# A nanobody against DnaJ, variant by variant

The starting design is a 118-residue nanobody that sits across helices, a strand and loops of its target, the molecular chaperone DnaJ from Desulfovibrionaceae.

Target sequence, possibly a single domain: MRWYGIDDLSAEDTARLAQALKDMELSSGMDGLYWLPVPEARLSPVQREHQADCGPYVLGLELEEHSLRLELLVRARGRLRCDCVHYAGPELRAHMIAYLEQLLVDLGITG

Starting design: QVQLQESGGGLVQPGGSLRLSCAASGFRIVLNAMSWVRQAPGEGREWVSSIIPAVDVTYYADSVKGRFTIARDNVKNTLYLLMDSLKSDDTAVYYCARGRPKGWLTSWGQGTQVTVSS

Backbone model:
């Protein structure tokens, strides 16, 4: 699984989500792209070993007018390429999707 | 109206513990980055800790890592700083703030004094 997506959002809901992501200081600096940090306790062994040099680790969240997509590739913000960059395993994937879904609930967004 | 009110400071001996509280109103802490900063007499403000409550990710300054714990209660809309193993160098006014871990912060309270002396 490389992506998780929701395609039936209203423009009002996506605008509200974007503002919340900005208020949490998760903006990437590019329009529509946000970084969700991966909790340290859920990093893979190689990611924990590399954390000081390659961290922080994040998932990319892409937000469009009527949709969102969460990329399940765990990116290292400290380095362009490294062996520690790999897709989220099933447990991390479920955790990050649950966090995103809870954020939508906290914002009153229903899909 | 955004408001932040710190409490829980006091006088404590070295090695002691305190829990600071920050009650927030006018916004939801779960939807914001939140920070603690401190200011010792005659010093600039020093970032202490931050949390992004929605994803439960925490950050600490090296000077407090392992001794302080940032926490929150989303239902009470309250931020906490649990301070253990206090040192005289921790003496400062502690502020909670909405936003970034350093530089100019948006919205903060009056602060709460922590004094560590033998």
């Amino acid at each position: 699984m490389r992506w998780y997506g929701i395609d039936d959002l209203s423009a009002e809901d996506t605008a509200r989500l974007a503002q919340a992501l900005k208020d949490m200081e998760l903006s990437s600096g590019m329009d529509g792209l946000y970084w969700l940090p991966v909790p340290e306790a859920r990093l893979s062994p190689v990611q924990r070993e590399h954390q000081a040099d390659c961290g922080p680790y994040v998932l990319g969240l892409e937000l469009e007018e009527h949709s969102l997509r969460l990329e399940l590739l765990v990116r290292a913000r400290g380095r362009l390429r490294c062996d520690c960059v790999h897709y989220a395993g099933p447990e991390l994937r479920a955790h990050m999707i649950a966090y995103l879904e809870q954020l939508l609930v906290d914002l009153g967004i229903t899909g | 109206q955004v408001q932040l009110q710190e409490s829980g400071g006091g006088l404590v001996q070295p090695g002691g513990s305190l829990r600071l509280s920050c009650a927030a109103s006018g916004f939801r802490i779960v939807l914001n980055a939140m920070s603690w900063v401190r200011q010792a007499p005659g010093e600039g403000r020093e970032w202490v800790s931050s949390i992004i409550p929605a994803v439960d990710v925490t950050y600490y300054a090296d000077s407090v890592k392992g001794r302080f714990t940032i926490a929150r209660d989303n239902v009470k809309n309250t931020l906490y700083l649990l301070m253990d193993s206090l040192k005289s160098d921790d003496t400062a006014v502690y502020y909670c703030a909405r936003g970034r871990p350093k530089g100019w912060l948006t919205s903060w309270g009056q602060g709460t004094q922590v004094t560590v002396s033998s």

Numbering runs sequentially along each chain, without an antibody scheme. All structures and binding effects here come from computation, not measurement.

In CDR1, the first binding loop, L31 rests on target L107, while A33 lies against target M24 and E25 and shares a backbone-to-backbone hydrogen bond with target D23. In CDR2, I52 meets target M24, V55 meets target P37 and Y99, and V57 covers target P37 and P39. In CDR3, R100 leans on target E25 and makes a backbone hydrogen bond to it.

Each variant is built from and compared with the running best, initially this design. Mutations carry forward only when their variant takes over.

## L to F at position 31, T to S at position 106

With F31 and S106, the binder is expected to bind less tightly. Binder L31 touches target L107, whereas binder T106 has no lasting contact. The variant cannot be placed reliably on the target, so a poor fit for the larger ring is only a guess.

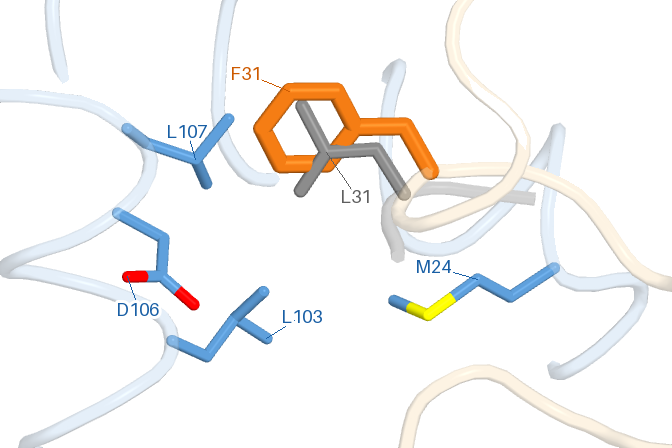
L to F at position 31 near target M24 and L107, with the old side chain gray, the new one orange and target residues blue. Here and below, any dashes link polar atoms that lie close in one sampled model; only those that persist from model to model count as bonds in the text.

## L to I at position 31, N to T at position 32, G to Y at position 99

This variant is predicted to bind less strongly. It alters the leucine on target L107, along with binder N32 and G99, which graze the target's D23 to E25 stretch. Added branching or bulk may crowd the interface, but no dependable bound structure emerges to show it.

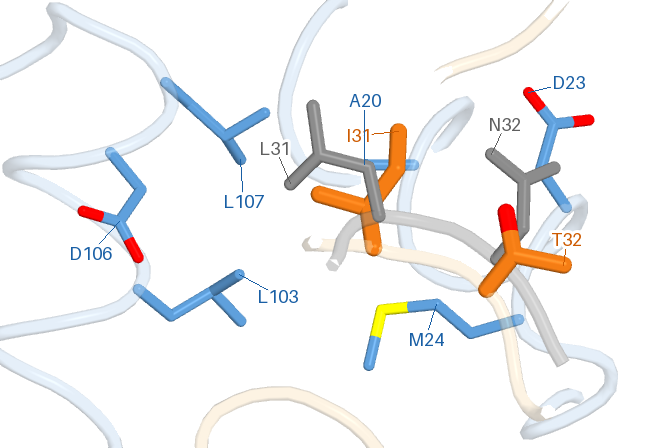
L to I at position 31 and N to T at position 32, near target D23, M24 and L107.

## V to F at position 55, R to G at position 100

Let's talk about F55 and G100 in the binder. Together they are predicted to help binding greatly, and both carry forward into the new running best.

Binder F55 keeps valine's contacts with target P37 and Y99 and also reaches P39, H95 and M96, suggesting that a large ring suits this mostly nonpolar patch. Binder G100 gives up arginine's packing against target E25 but retains the backbone hydrogen bond, and the backbones of binder K102 and G103 now bond to E25 too. Glycine may let the loop settle closer, although neither mutation can take the credit alone.

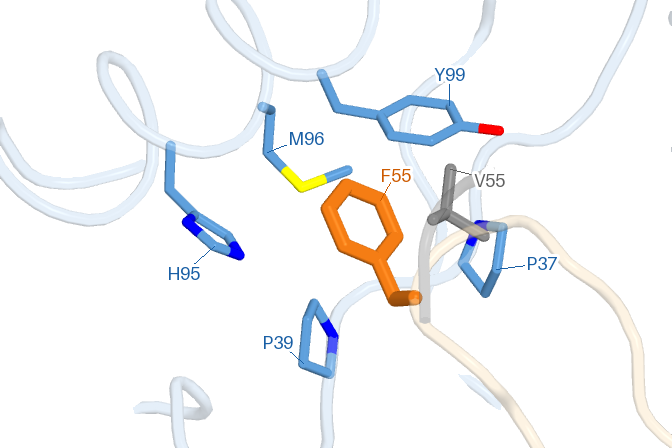
V to F at position 55, among target P37, P39, H95, M96 and Y99.

## L to I at position 31, N to R at position 32, A to W at position 54

The predicted binding verdict for these mutations is much worse. Binder A54 nestles against target L26, P37 and Y99, where tryptophan may not fit. The binder residues beside target L107, D23 and M24 change too, and the variant's placement is too uncertain to separate the effects.

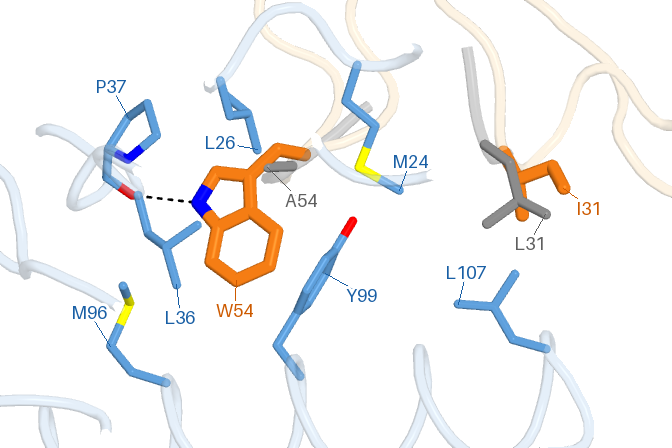
A to W at position 54 and L to I at position 31, near target L26, P37, Y99 and L107.

## A to V at position 33, G to V at position 100

With both valines, the binder is expected to bind far less tightly. Binder V33 touches target M24 and E25 but loses alanine's backbone hydrogen bond with target D23. The backbone bonds from binder positions 100, 102 and 103 to target E25 also disappear. Branched side chains plausibly keep these backbones from approaching closely.

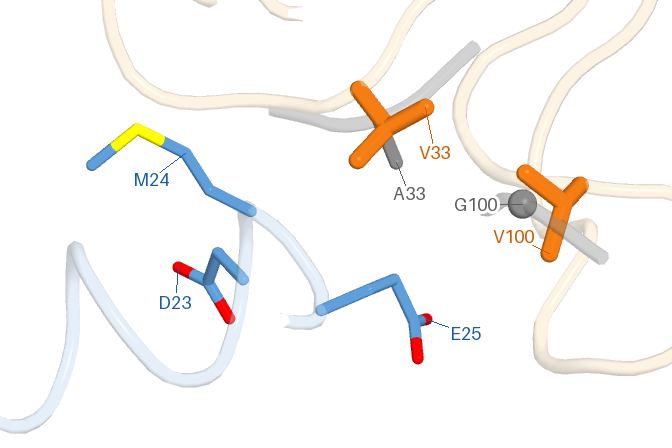
A to V at position 33 and G to V at position 100, beside target D23, M24 and E25.

## R to N at position 28, L to M at position 105

This variant is predicted to bind much less strongly. Binder R28 forms a salt bridge with target D106 and a hydrogen bond to its backbone, and the shorter, neutral asparagine keeps neither. Binder position 105 makes no steady contact before or after, so the lost arginine is the likelier cause.

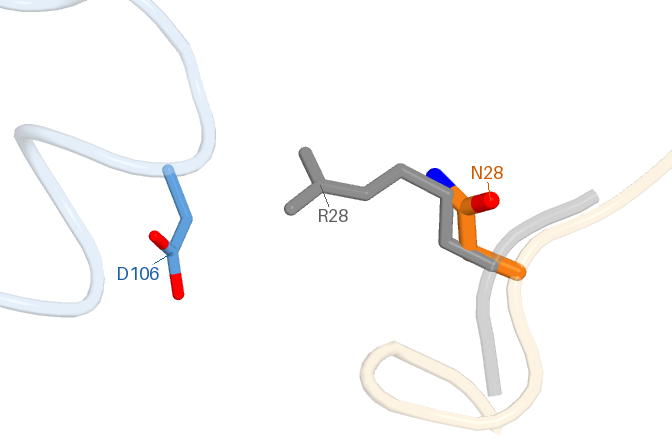
R to N at position 28, beside target D106.

## P to D at position 53, A to P at position 54

Consider D53 and P54 in the binder, which are predicted to hurt binding badly. Binder P53 lies on target M24, and A54 on target L26, P37 and Y99. The variant has no trustworthy placement, but a charge beside methionine could be costly, and moving the proline could reshape CDR2.

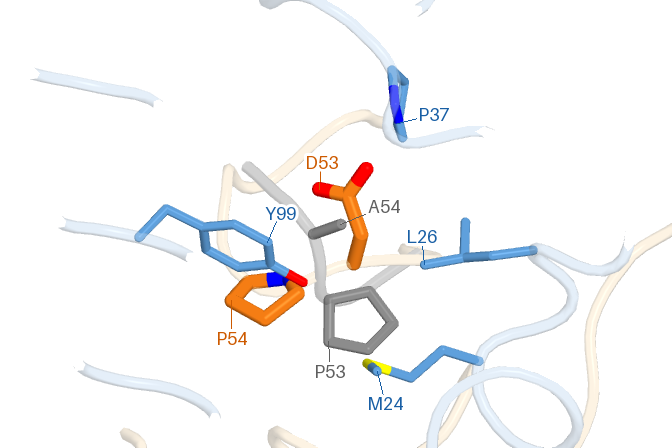
A to P at position 54 and P to D at position 53, near target M24, L26, P37 and Y99.

## P to A at position 101, G to N at position 103, W to K at position 104

The computed verdict here is improved binding, and all three mutations join the running best. The contacts do not explain the gain. Binder P101's light touch on target E25 goes, as do the backbone bonds to E25 from binder positions 102 and 103, and none of the new residues steadily engages the target. Those bonds therefore seem dispensable.

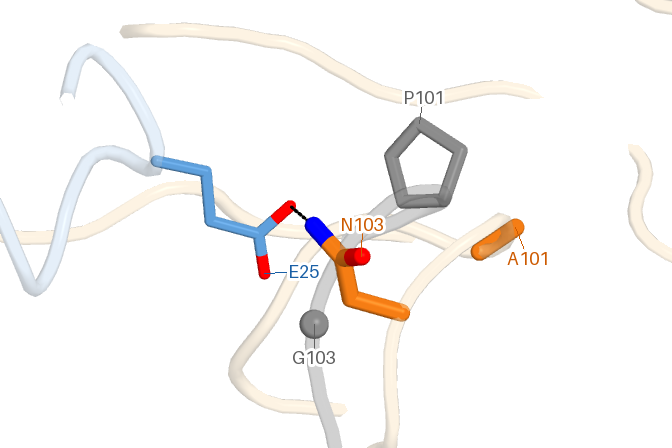
G to N at position 103 and P to A at position 101, with target E25.

## R to D at position 28, V to R at position 30, L to D at position 31

With these mutations, the binder is expected to bind far less tightly. Binder R28 and V30 meet target D106, and binder L31 meets target L107. The new arrangement is unresolved, but aspartates would plausibly repel the acidic D106 and pair poorly with the nonpolar L107.

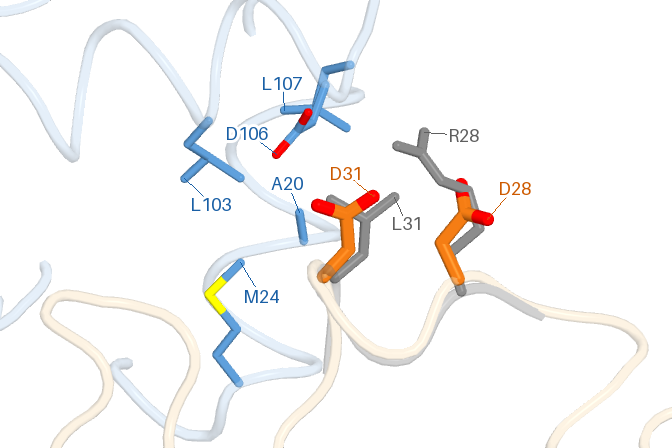
L to D at position 31 and R to D at position 28, overlaid on the earlier design's pose near target D106 and L107.

## A to V at position 33, F to E at position 55

This variant is predicted to bind much less strongly. In the running best, binder F55 now sits among target M24, L26, L36, Y99 and L103, a hydrophobic patch where burying glutamate should be costly. Binder V33 may again disturb the bond to target D23, though no reliable complex confirms either idea.

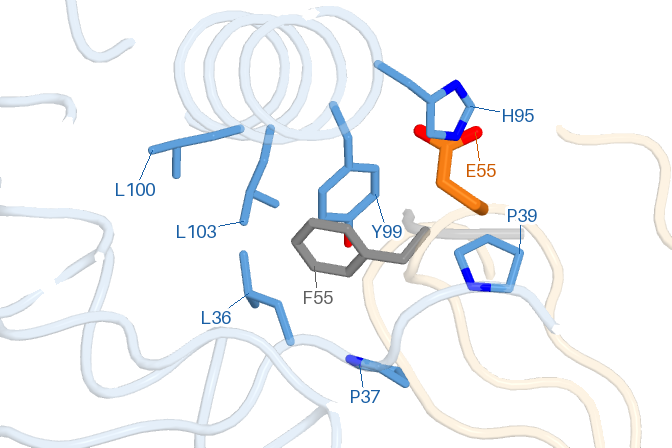
F to E at position 55, near target L36, Y99 and L103.

## V to R at position 30, A to Y at position 33, I to F at position 52

Let's turn to R30, Y33 and F52 in the binder, which together are predicted to hurt binding severely. Each enlarges a residue already in contact: V30 with target D106, A33 with target D23 to E25, and I52 with target M24 and L26. Crowding is a reasonable inference, but the new contacts are uncertain.

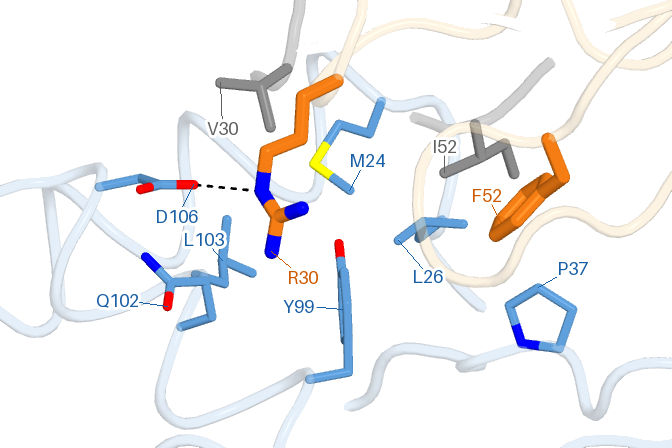
V to R at position 30 and I to F at position 52, near target M24, L26 and D106.

## V to K at position 30, N to R at position 103

The modelled verdict for this pair is worse binding. Binder K30 turns valine's simple contact with target D106 into a salt bridge, but binder R28 loses its own, as though they compete. Binder L31 also leaves target L107, and A33 leaves target M24.

New contacts from binder P53 to target M24, and from A54 to target L26 and P37, apparently do not compensate. Binder position 103 has no steady partner either way.

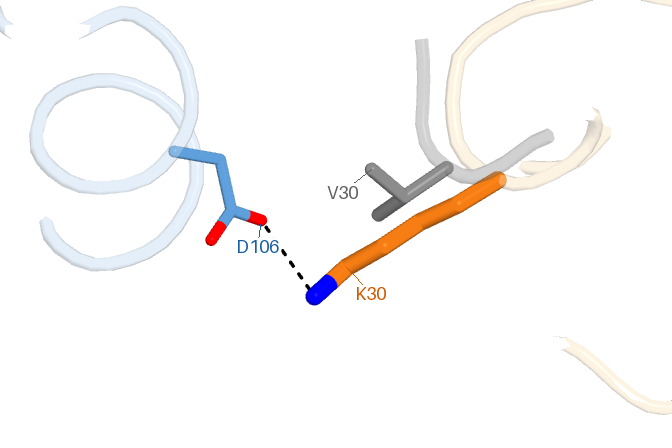
V to K at position 30, beside target D106.

## L to H at position 31, F to V at position 55, V to M at position 57

With these mutations, the binder is expected to bind far less tightly. They put a more polar residue by target L107, remove the ring from the hydrophobic patch and lengthen the side chain over target P37 and P39. Lost nonpolar packing seems likely, although the bound geometry is unclear.

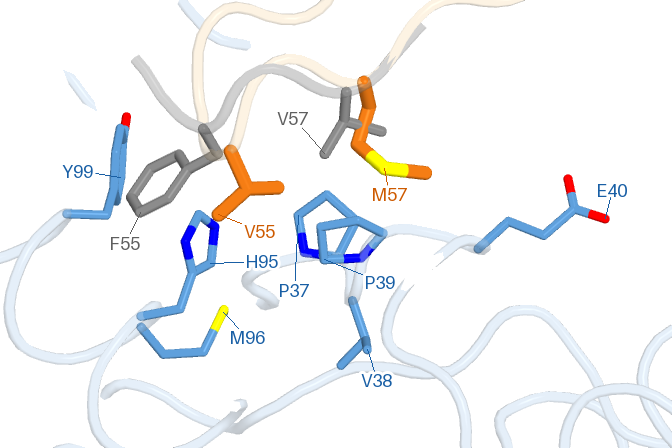
F to V at position 55 and V to M at position 57, near target P37, P39 and Y99.

## R to E at position 28, I to L at position 52, F to Y at position 55

This variant is predicted to bind much less strongly. It reverses the charge facing target D106, reshapes the side chain on target M24 and L26, and adds a hydroxyl at the hydrophobic patch. It has no convincing placement, and the charge reversal could mask what the subtler mutations do.

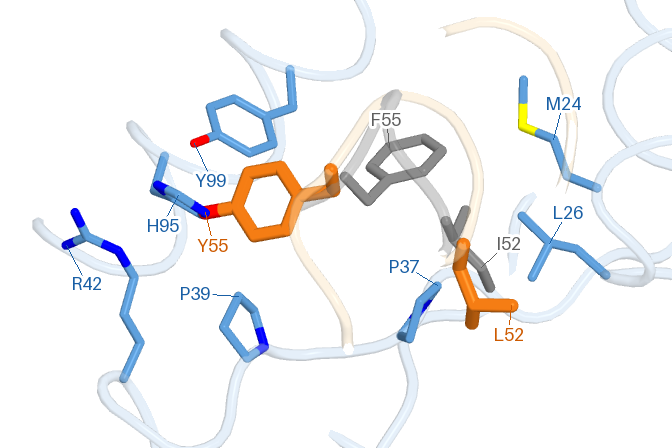
F to Y at position 55 and I to L at position 52, overlaid on the earlier design's pose near target M24, L26 and Y99.

## F to R at position 55, D to T at position 56

Take R55 and T56 in the binder, which are predicted to hurt binding greatly. Arginine brings charge to the patch that F55 fills, while threonine replaces the aspartate resting on target Y99. The new contacts cannot be assigned, but the result fits a preference for a nonpolar ring.

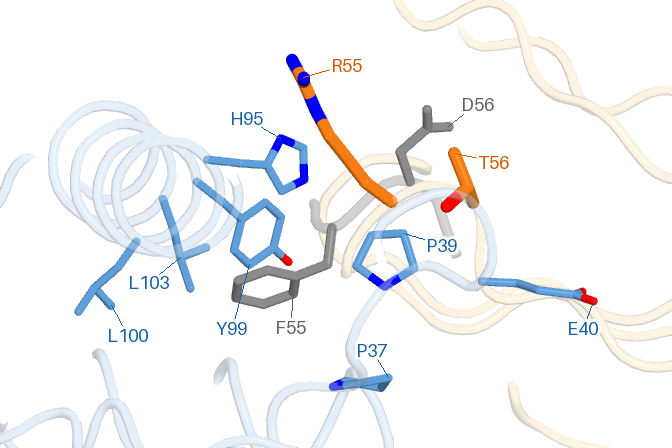
F to R at position 55 and D to T at position 56, near target P37, Y99 and L103.

## I to L at position 52, N to F at position 103

The predicted verdict for this pair is much worse binding. Binder I52 fits against target M24 and L26, while binder N103 has no lasting contact. Leucine's different branching may fit poorly, or phenylalanine may disturb CDR3. Without a dependable structure, the cause stays open.

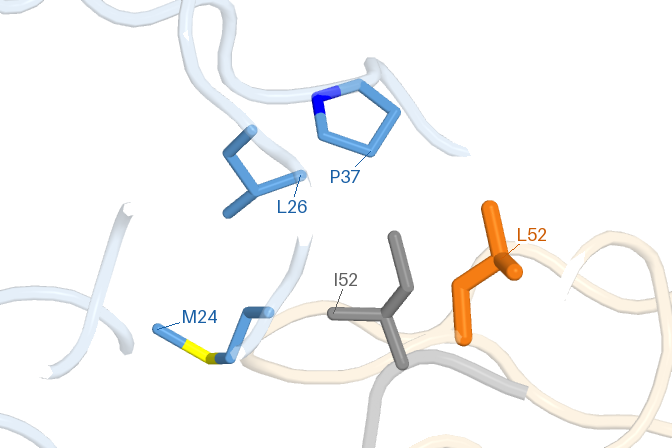
I to L at position 52, near target M24, L26 and P37.

## The overall best design

The best design carries V to F at position 55, R to G at 100, P to A at 101, G to N at 103 and W to K at 104. It is predicted to bind far better than the start, with moderate confidence in the modelled interface.

Final sequence: QVQLQESGGGLVQPGGSLRLSCAASGFRIVLNAMSWVRQAPGEGREWVSSIIPAFDVTYYADSVKGRFTIARDNVKNTLYLLMDSLKSDDTAVYYCARGGAKNKLTSWGQGTQVTVSS

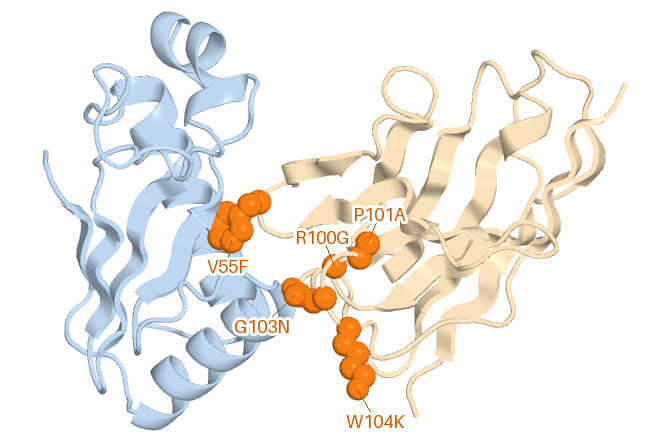
The whole final complex, with the target pale blue, the binder pale orange and side chains that differ from the start as orange spheres.

## What this target wants from a binder

The predictions favor a nonpolar center in CDR2: phenylalanine at binder position 55 against target M24, L26, L36, Y99 and L103, isoleucine at 52 and a small alanine at 54 against target M24, and valine at 57 over target P37 and P39.

In CDR1, they favor arginine at 28 paired with target D106, valine at 30 alongside, and leucine at 31 on target L107. Small binder residues, A33 and G100, suit the backbone hydrogen bonds to target D23 and E25.

Because the mutations come in groups, each preference is an inference. Taken together, the predictions argue against charge or a small side chain at binder position 55, acidic residues facing target D106, a second positive charge at binder position 30, and extra bulk at binder positions 33, 54 and 100.